Scientist: The target is a PadR N-terminal domain-containing transcription regulator, with this sequence: MPSQTNPDDRVTLLQGTLDLLILKTLVLGACHGQGIARSILRQSEEAFFVDHGSLYLALQRLEDKKWISAKWGVSENNRKARFYSLTAKGRQQLAEKTNEWQRLTRAMGLILNGGPGTEEV

The starting design is a 76-residue minibinder: SDDDDEDRRGFIPDLFIRWALILARRYRRRHGDSPRARRVQALFRELIALARRAGNDSRAFTRAAFARIREALRAQ

Folding the sequences together gives this model.
Amino acid sequence: MPSQTNPDDRVTLLQGTLDLLILKTLVLGACHGQGIARSILRQSEEAFFVDHGSLYLALQRLEDKKWISAKWGVSENNRKARFYSLTAKGRQQLAEKTNEWQRLTRAMGLILNGGPGTEEV
Amino acid sequence: SDDDDEDRRGFIPDLFIRWALILARRYRRRHGDSPRARRVQALFRELIALARRAGNDSRAFTRAAFARIREALRAQ
């Protein structure tokens, strides 16, 4: 019941996670679209089903928000490609979301490990 | 700049739901069905419900979730 959602709910969930994965990929440096796609597939081990259309829509959305920027460069294949980079705003947003996530998971860890005598989970 | 846009929406609640469902299943496997385990499972369900109600409002979810977690910690 709670796990059964309509397709729009699933797409929304993927989009939020996809945005984070894109931003985390770009922490290591500028990257073109195919490189970002490869990195996400490797890092997620296909836990998140991402098609290229969804990826490029997400890139456009993040660029529109000015969380990433793009400029032309030369790829490993000596072809012109658009390279995306984190902006200062994108780094701030990534840091904030990562920090909130870590605080939440740490707090839940206290519950999961907890009780009047600290125990490991 | 309040709420400054959809940028702060959807991310934490969506990620939390996925994470919480996995952890709830692992916790039940490891700890069974004791009274404490049932309270932890109820907390997971409550927090997931909060995340679903928050939709794309990560700040509202985060605040409500922390409040509920703090209550649970005090009751232990």
């Amino acid at each position: 019941m709670p796990s059964q959602t309509n397709p729009d709910d699933r797409v929304t969930l993927l989009q939020g996670t996809l945005d984070l994965l894109i931003l985390k990929t770009l922490v290591l440096g500028a990257c073109h679209g195919q490189g970002i796609a490869r990195s996400i597939l490797r890092q997620s081990e296909e836990a998140f089903f991402v098609d290229h259309g969804s990826l490029y829509l997400a890139l456009q959305r993040l660029e529109d928000k000015k969380w990433i920027s793009a400029k032309w460069g030369v790829s490993e294949n000596n072809r012109k490609a658009r390279f995306y980079s984190l902006t200062a705003k994108g780094r701030q947003q990534l840091a904030e979301k990562t920090n909130e996530w870590q605080r939440l998971t740490r707090a839940m860890g206290l519950i999961l490990n907890g009780g009047p005598g600290t125990e490991e989970v | 700049s309040d709420d400054d846009d959809e940028d702060r929406r959807g991310f934490i609640p969506d990620l939390f739901i996925r994470w919480a469902l996995i952890l709830a299943r692992r916790y039940r496997r490891r700890h069974g069905d004791s009274p404490r385990a049932r309270r932890v499972q109820a907390l997971f369900r409550e927090l997931i419900a909060l995340a679903r109600r928050a939709g794309n409002d990560s700040r509202a979810f985060t605040r409500a979730a922390f409040a509920r977690i703090r209550e649970a910690l005090r009751a232990q």

How does it sit?

Colleague: Its first helix lies against target G16, L20, K97 and W101, while its other two helices cover the helical stretch from target R103 to L112. All structures and outcomes here are computed, so the comparisons reflect predictions rather than measured affinities.

Scientist: With that design as the baseline, what does R30→P do?

Colleague: It is predicted to impair binding. Binder R30 has no steady target contact, yet the mutant cannot be placed reliably. Proline probably disrupts the first helix.

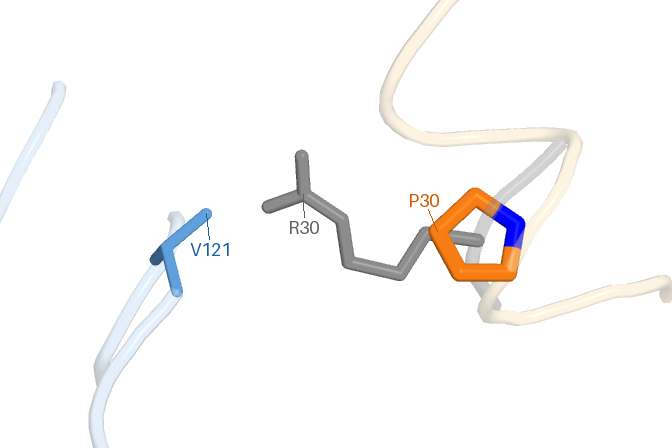
R30→P overlaid on the earlier pose near target V121, with the old side chain gray, the new one orange and the target blue. These views use one predicted model apiece and draw its polar contacts as dashes; the text counts only contacts that most of the models share.

Scientist: And E6→K?

Colleague: It scores level with the baseline. Neither side chain at this binder loop position keeps contact with the target, which may explain why reversing the charge is tolerated.

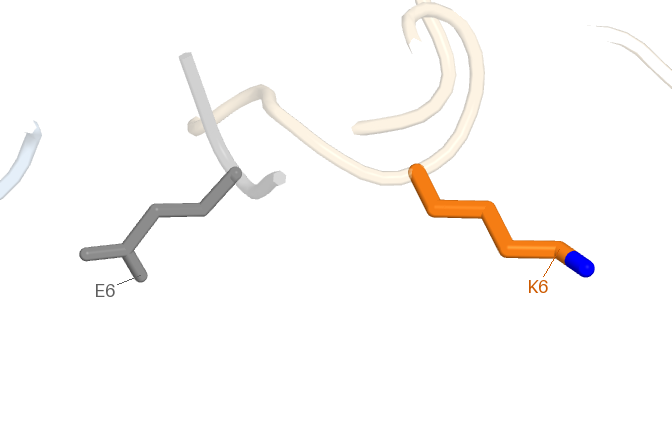
E6→K, with the old binder laid onto the new pose.

Scientist: What about D7→T, next door?

Colleague: Predicted binding is about the same. Binder D7 touches target W67, forms a salt bridge with K65 and hydrogen-bonds through its backbone to K97. Threonine keeps only the W67 contact, so those polar links seem dispensable.

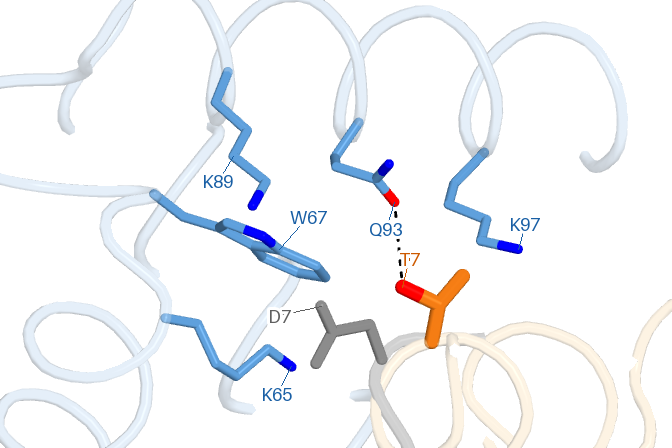
D7→T beside target K65, W67 and K97.

Scientist: How does V40→Y fare in the second helix?

Colleague: It is computed to be unfavorable. Valine only grazes target I111 and L112, and tyrosine leaves the binder's placement uncertain. There may be too little room for a ring.

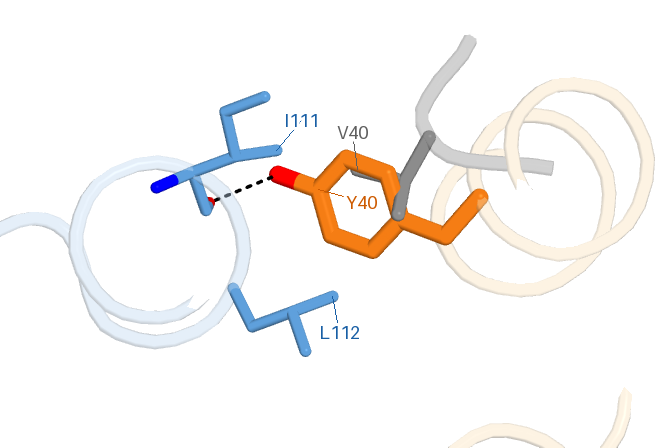
V40→Y near target I111 and L112.

Scientist: And L15→V, in the first helix?

Colleague: That mutant scores below the baseline. Leucine rests against target W101, while valine yields no dependable complex. A shorter, beta-branched side chain may both fall short of the tryptophan and suit the helix less.

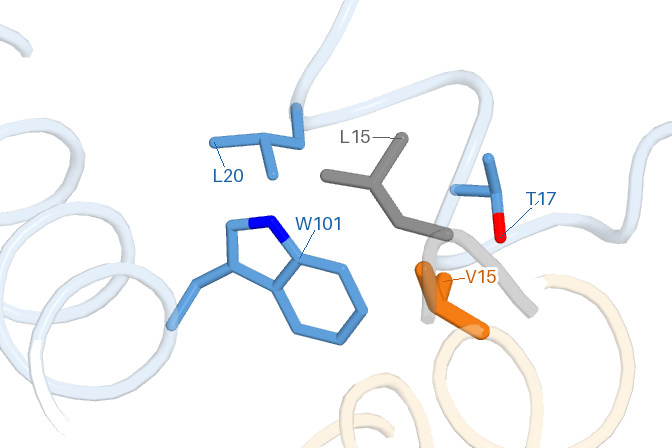
L15→V with target T17, L20 and W101.

Scientist: What happens with W19→A?

Colleague: It is predicted to diminish binding sharply. From the first helix, binder W19 spans target W101, T105 and M108. The mutant has no convincing pose, presumably because a methyl group cannot replace that broad surface.

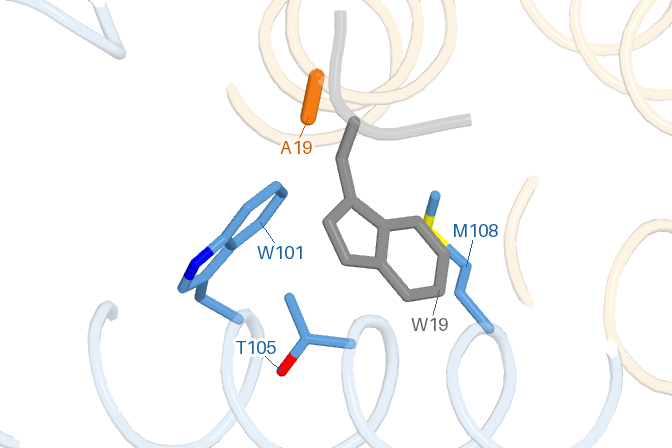
W19→A facing target W101, T105 and M108.

Scientist: What about F66→E, in the third helix?

Colleague: It is computed to be neutral. Phenylalanine lies against target R103, L104 and A107, whereas glutamate forms a salt bridge with R103. The charge pair may offset the lost packing.

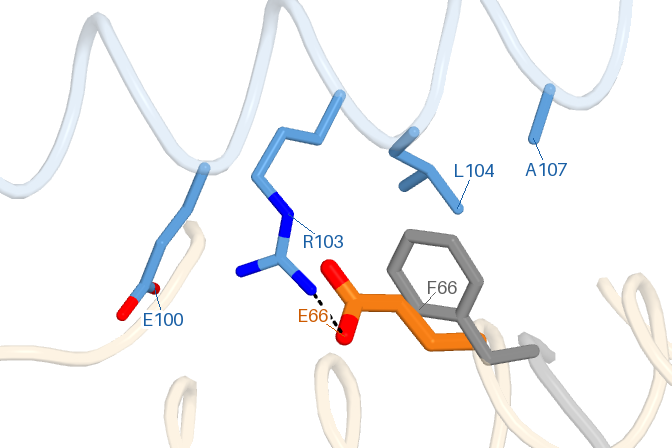
F66→E near target R103, L104 and A107.

Scientist: Back in the loop, D7→E?

Colleague: Predicted binding hardly moves. Glutamate still touches target K65 but loses the salt bridge and the other contacts. As with threonine, little seems to depend on them.

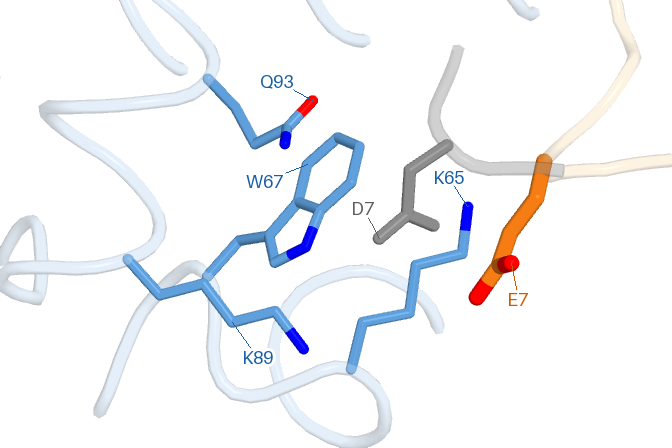
D7→E beside target K65 and W67.

Scientist: And F44→W?

Colleague: It scores far below the baseline. Binder F44, in the second helix, nestles against target M108 and L112. No reliable arrangement emerges with tryptophan, suggesting that the larger ring crowds this hydrophobic patch.

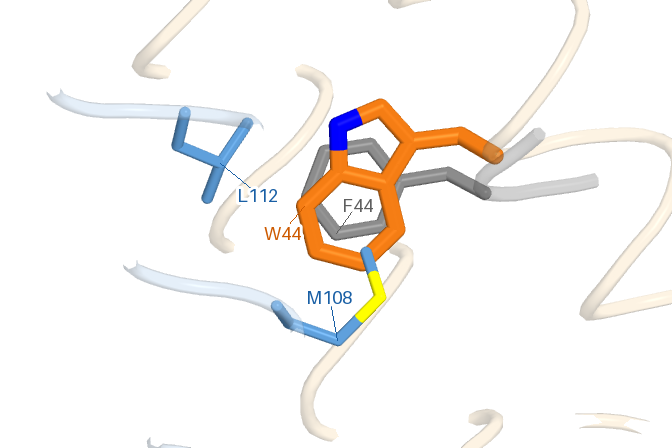
F44→W with target M108 and L112.

Scientist: How about L15→Y?

Colleague: This substitution is predicted to impair binding. Leucine's contact with target W101 gives way to an uncertain pose. Since both valine and tyrosine do worse, the site appears to prefer leucine's size and shape.

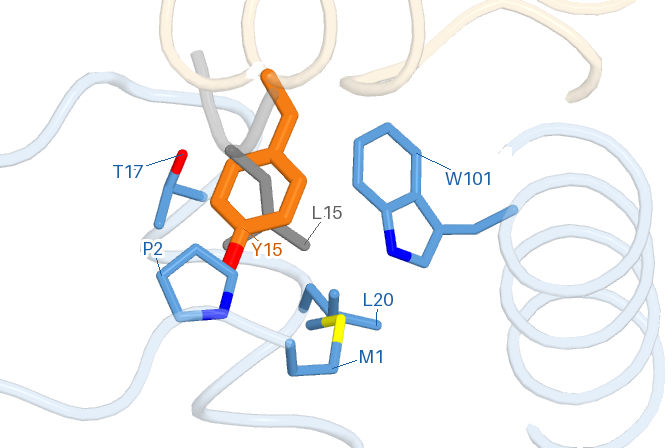
L15→Y near target T17, L20 and W101.

Scientist: Still from the starting design, what does R18→Q do?

Colleague: It is predicted to boost binding greatly, and becomes the baseline. In the first helix, arginine leans on target F48. Glutamine instead hydrogen-bonds to target T17 and the backbone of T12 and L14, while packing against L13, L14 and T17. Its amide can both donate and accept hydrogen bonds, which probably suits the exposed loop backbone. Binder D14 also gains packing and a backbone-directed hydrogen bond at target G16, and binder F11 reaches target L23.

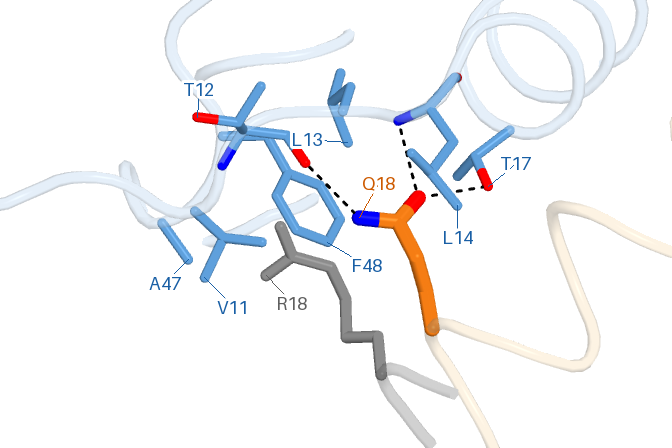
R18→Q among target T12, L13, L14, T17 and F48.

Scientist: What about shortening it, Q18→N?

Colleague: The two score about equally, so glutamine stays. Asparagine keeps the same hydrogen-bond partners and trades target L13 for F48. Elsewhere, the backbones of binder D14 and L15 bond to target T17 and binder I22 meets target F48, while binder F11 loses target L23. The amide seems to matter more than its reach.

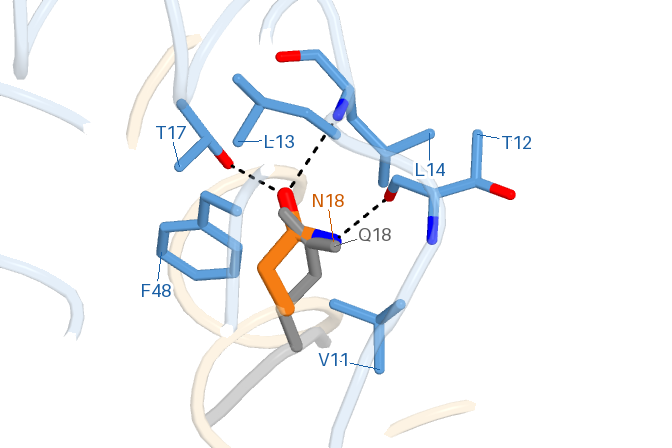
Q18→N among target T12, L14, T17 and F48.

Scientist: And F11→I, early in the first helix?

Colleague: It is predicted to improve binding and is carried forward. Isoleucine retains target G16, L20 and K97, exchanging L23 and L94 for D19 and W67. Binder I12 and T62 also pick up target E100. A compact, branched hydrophobe may fit here better than a flat ring.

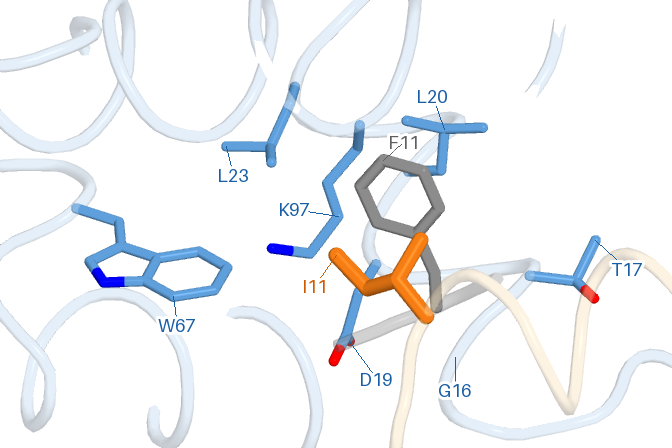
F11→I with target G16, D19, L20, L23, W67 and K97.

Scientist: From there, I11→T?

Colleague: That is computed to be strongly unfavorable. Threonine still meets target G16, L20 and K97 but loses D19 and W67, although binder I69 gains contact with target I111. Threonine is branched too, so the likely costs are its smaller size and a hydroxyl in a site that prefers hydrocarbon.

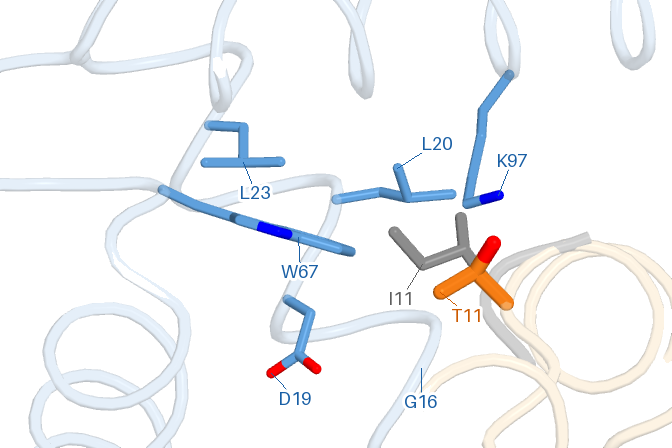
I11→T with target G16, D19, L20, W67 and K97.

Scientist: What does R9→D do in the binder's opening loop?

Colleague: The mutant scores above the baseline and replaces it. Arginine touches target Q15, whereas aspartate lies against W67 and K97 and forms a salt bridge with the latter. Binder D7 now pairs with target K89, and the backbone of binder R8 bonds to target K65, though the contacts with target E100 disappear. A negative charge plausibly suits this lysine-rich surface.

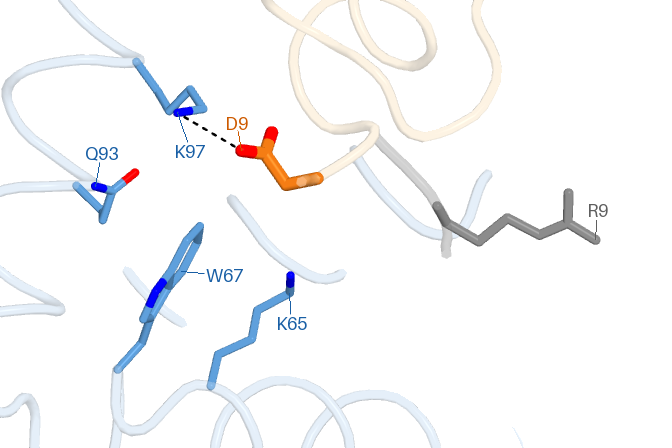
R9→D near target K65, W67 and K97, with the old binder laid onto the new pose.

Scientist: How does F16→I compare?

Colleague: It is predicted to impair binding severely. In the first helix, phenylalanine contacts target W101 and L104, while isoleucine contacts W101 and M108. Binder W19 also loses target T105, and binder L23 loses target L112. The ring may help seat that whole stretch of helix.

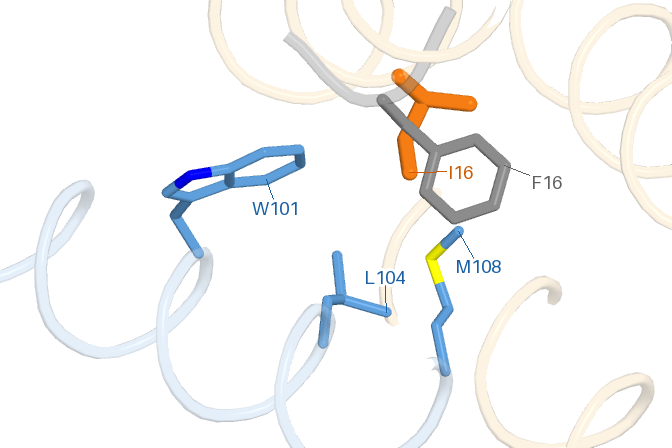
F16→I facing target W101, L104 and M108.

Scientist: And S1→D?

Colleague: There is no appreciable predicted change, and serine stays. Neither residue at the binder's tip makes lasting contact with the target, so added negative charge apparently needs a partner to help.

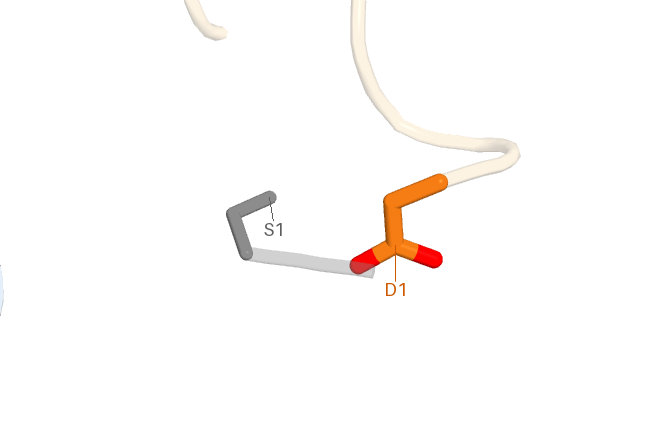
S1→D, with the old binder laid onto the new pose.

Scientist: What about F44→L?

Colleague: It scores on a par with the baseline, which is retained. Phenylalanine sits against target M108 and L112, while leucine merely brushes M108. The contacts do not explain why that costs so little, but this site seems to tolerate shrinking better than enlargement.

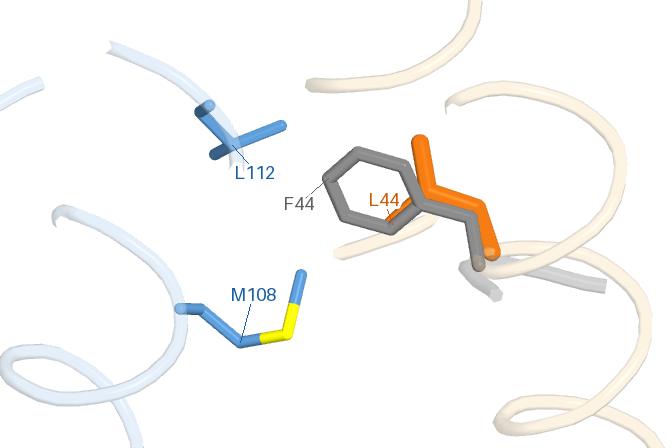
F44→L beside target M108 and L112.

Scientist: Which design comes out best overall?

Colleague: The one carrying R18→Q, F11→I and R9→D. It scores far above the start, and its interface is predicted with confidence. Its sequence is: SDDDDEDRDGIIPDLFIQWALILARRYRRRHGDSPRARRVQALFRELIALARRAGNDSRAFTRAAFARIREALRAQ

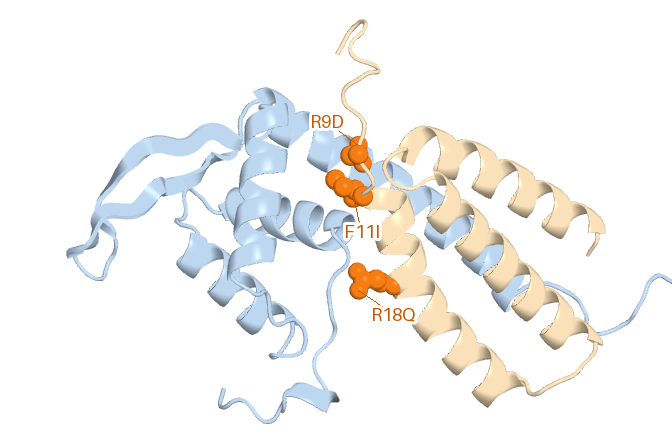
The final complex, with the target pale blue, the binder pale orange and the substituted side chains D9, I11 and Q18 as orange spheres.

Scientist: So what does this target want from a binder?

Colleague: The predictions favor a closely fitted hydrophobic face against the target helix running through W101, L104, M108 and L112. On the binder, that means leucine at 15, aromatic rings at 16 and 19, and phenylalanine or leucine at 44. Beside that face, they favor an amide at binder position 18 for the target's T12 to T17 segment, isoleucine at 11 near target L20 and W67, and aspartate at 9 opposite target K97.

Binder positions 1, 6, 7 and 66 tolerate the substitutions tried. The predictions argue against removing the rings at 16 and 19, placing a small polar residue at 11, resizing 15, adding bulk at 40 or 44, and putting proline into the helix at 30.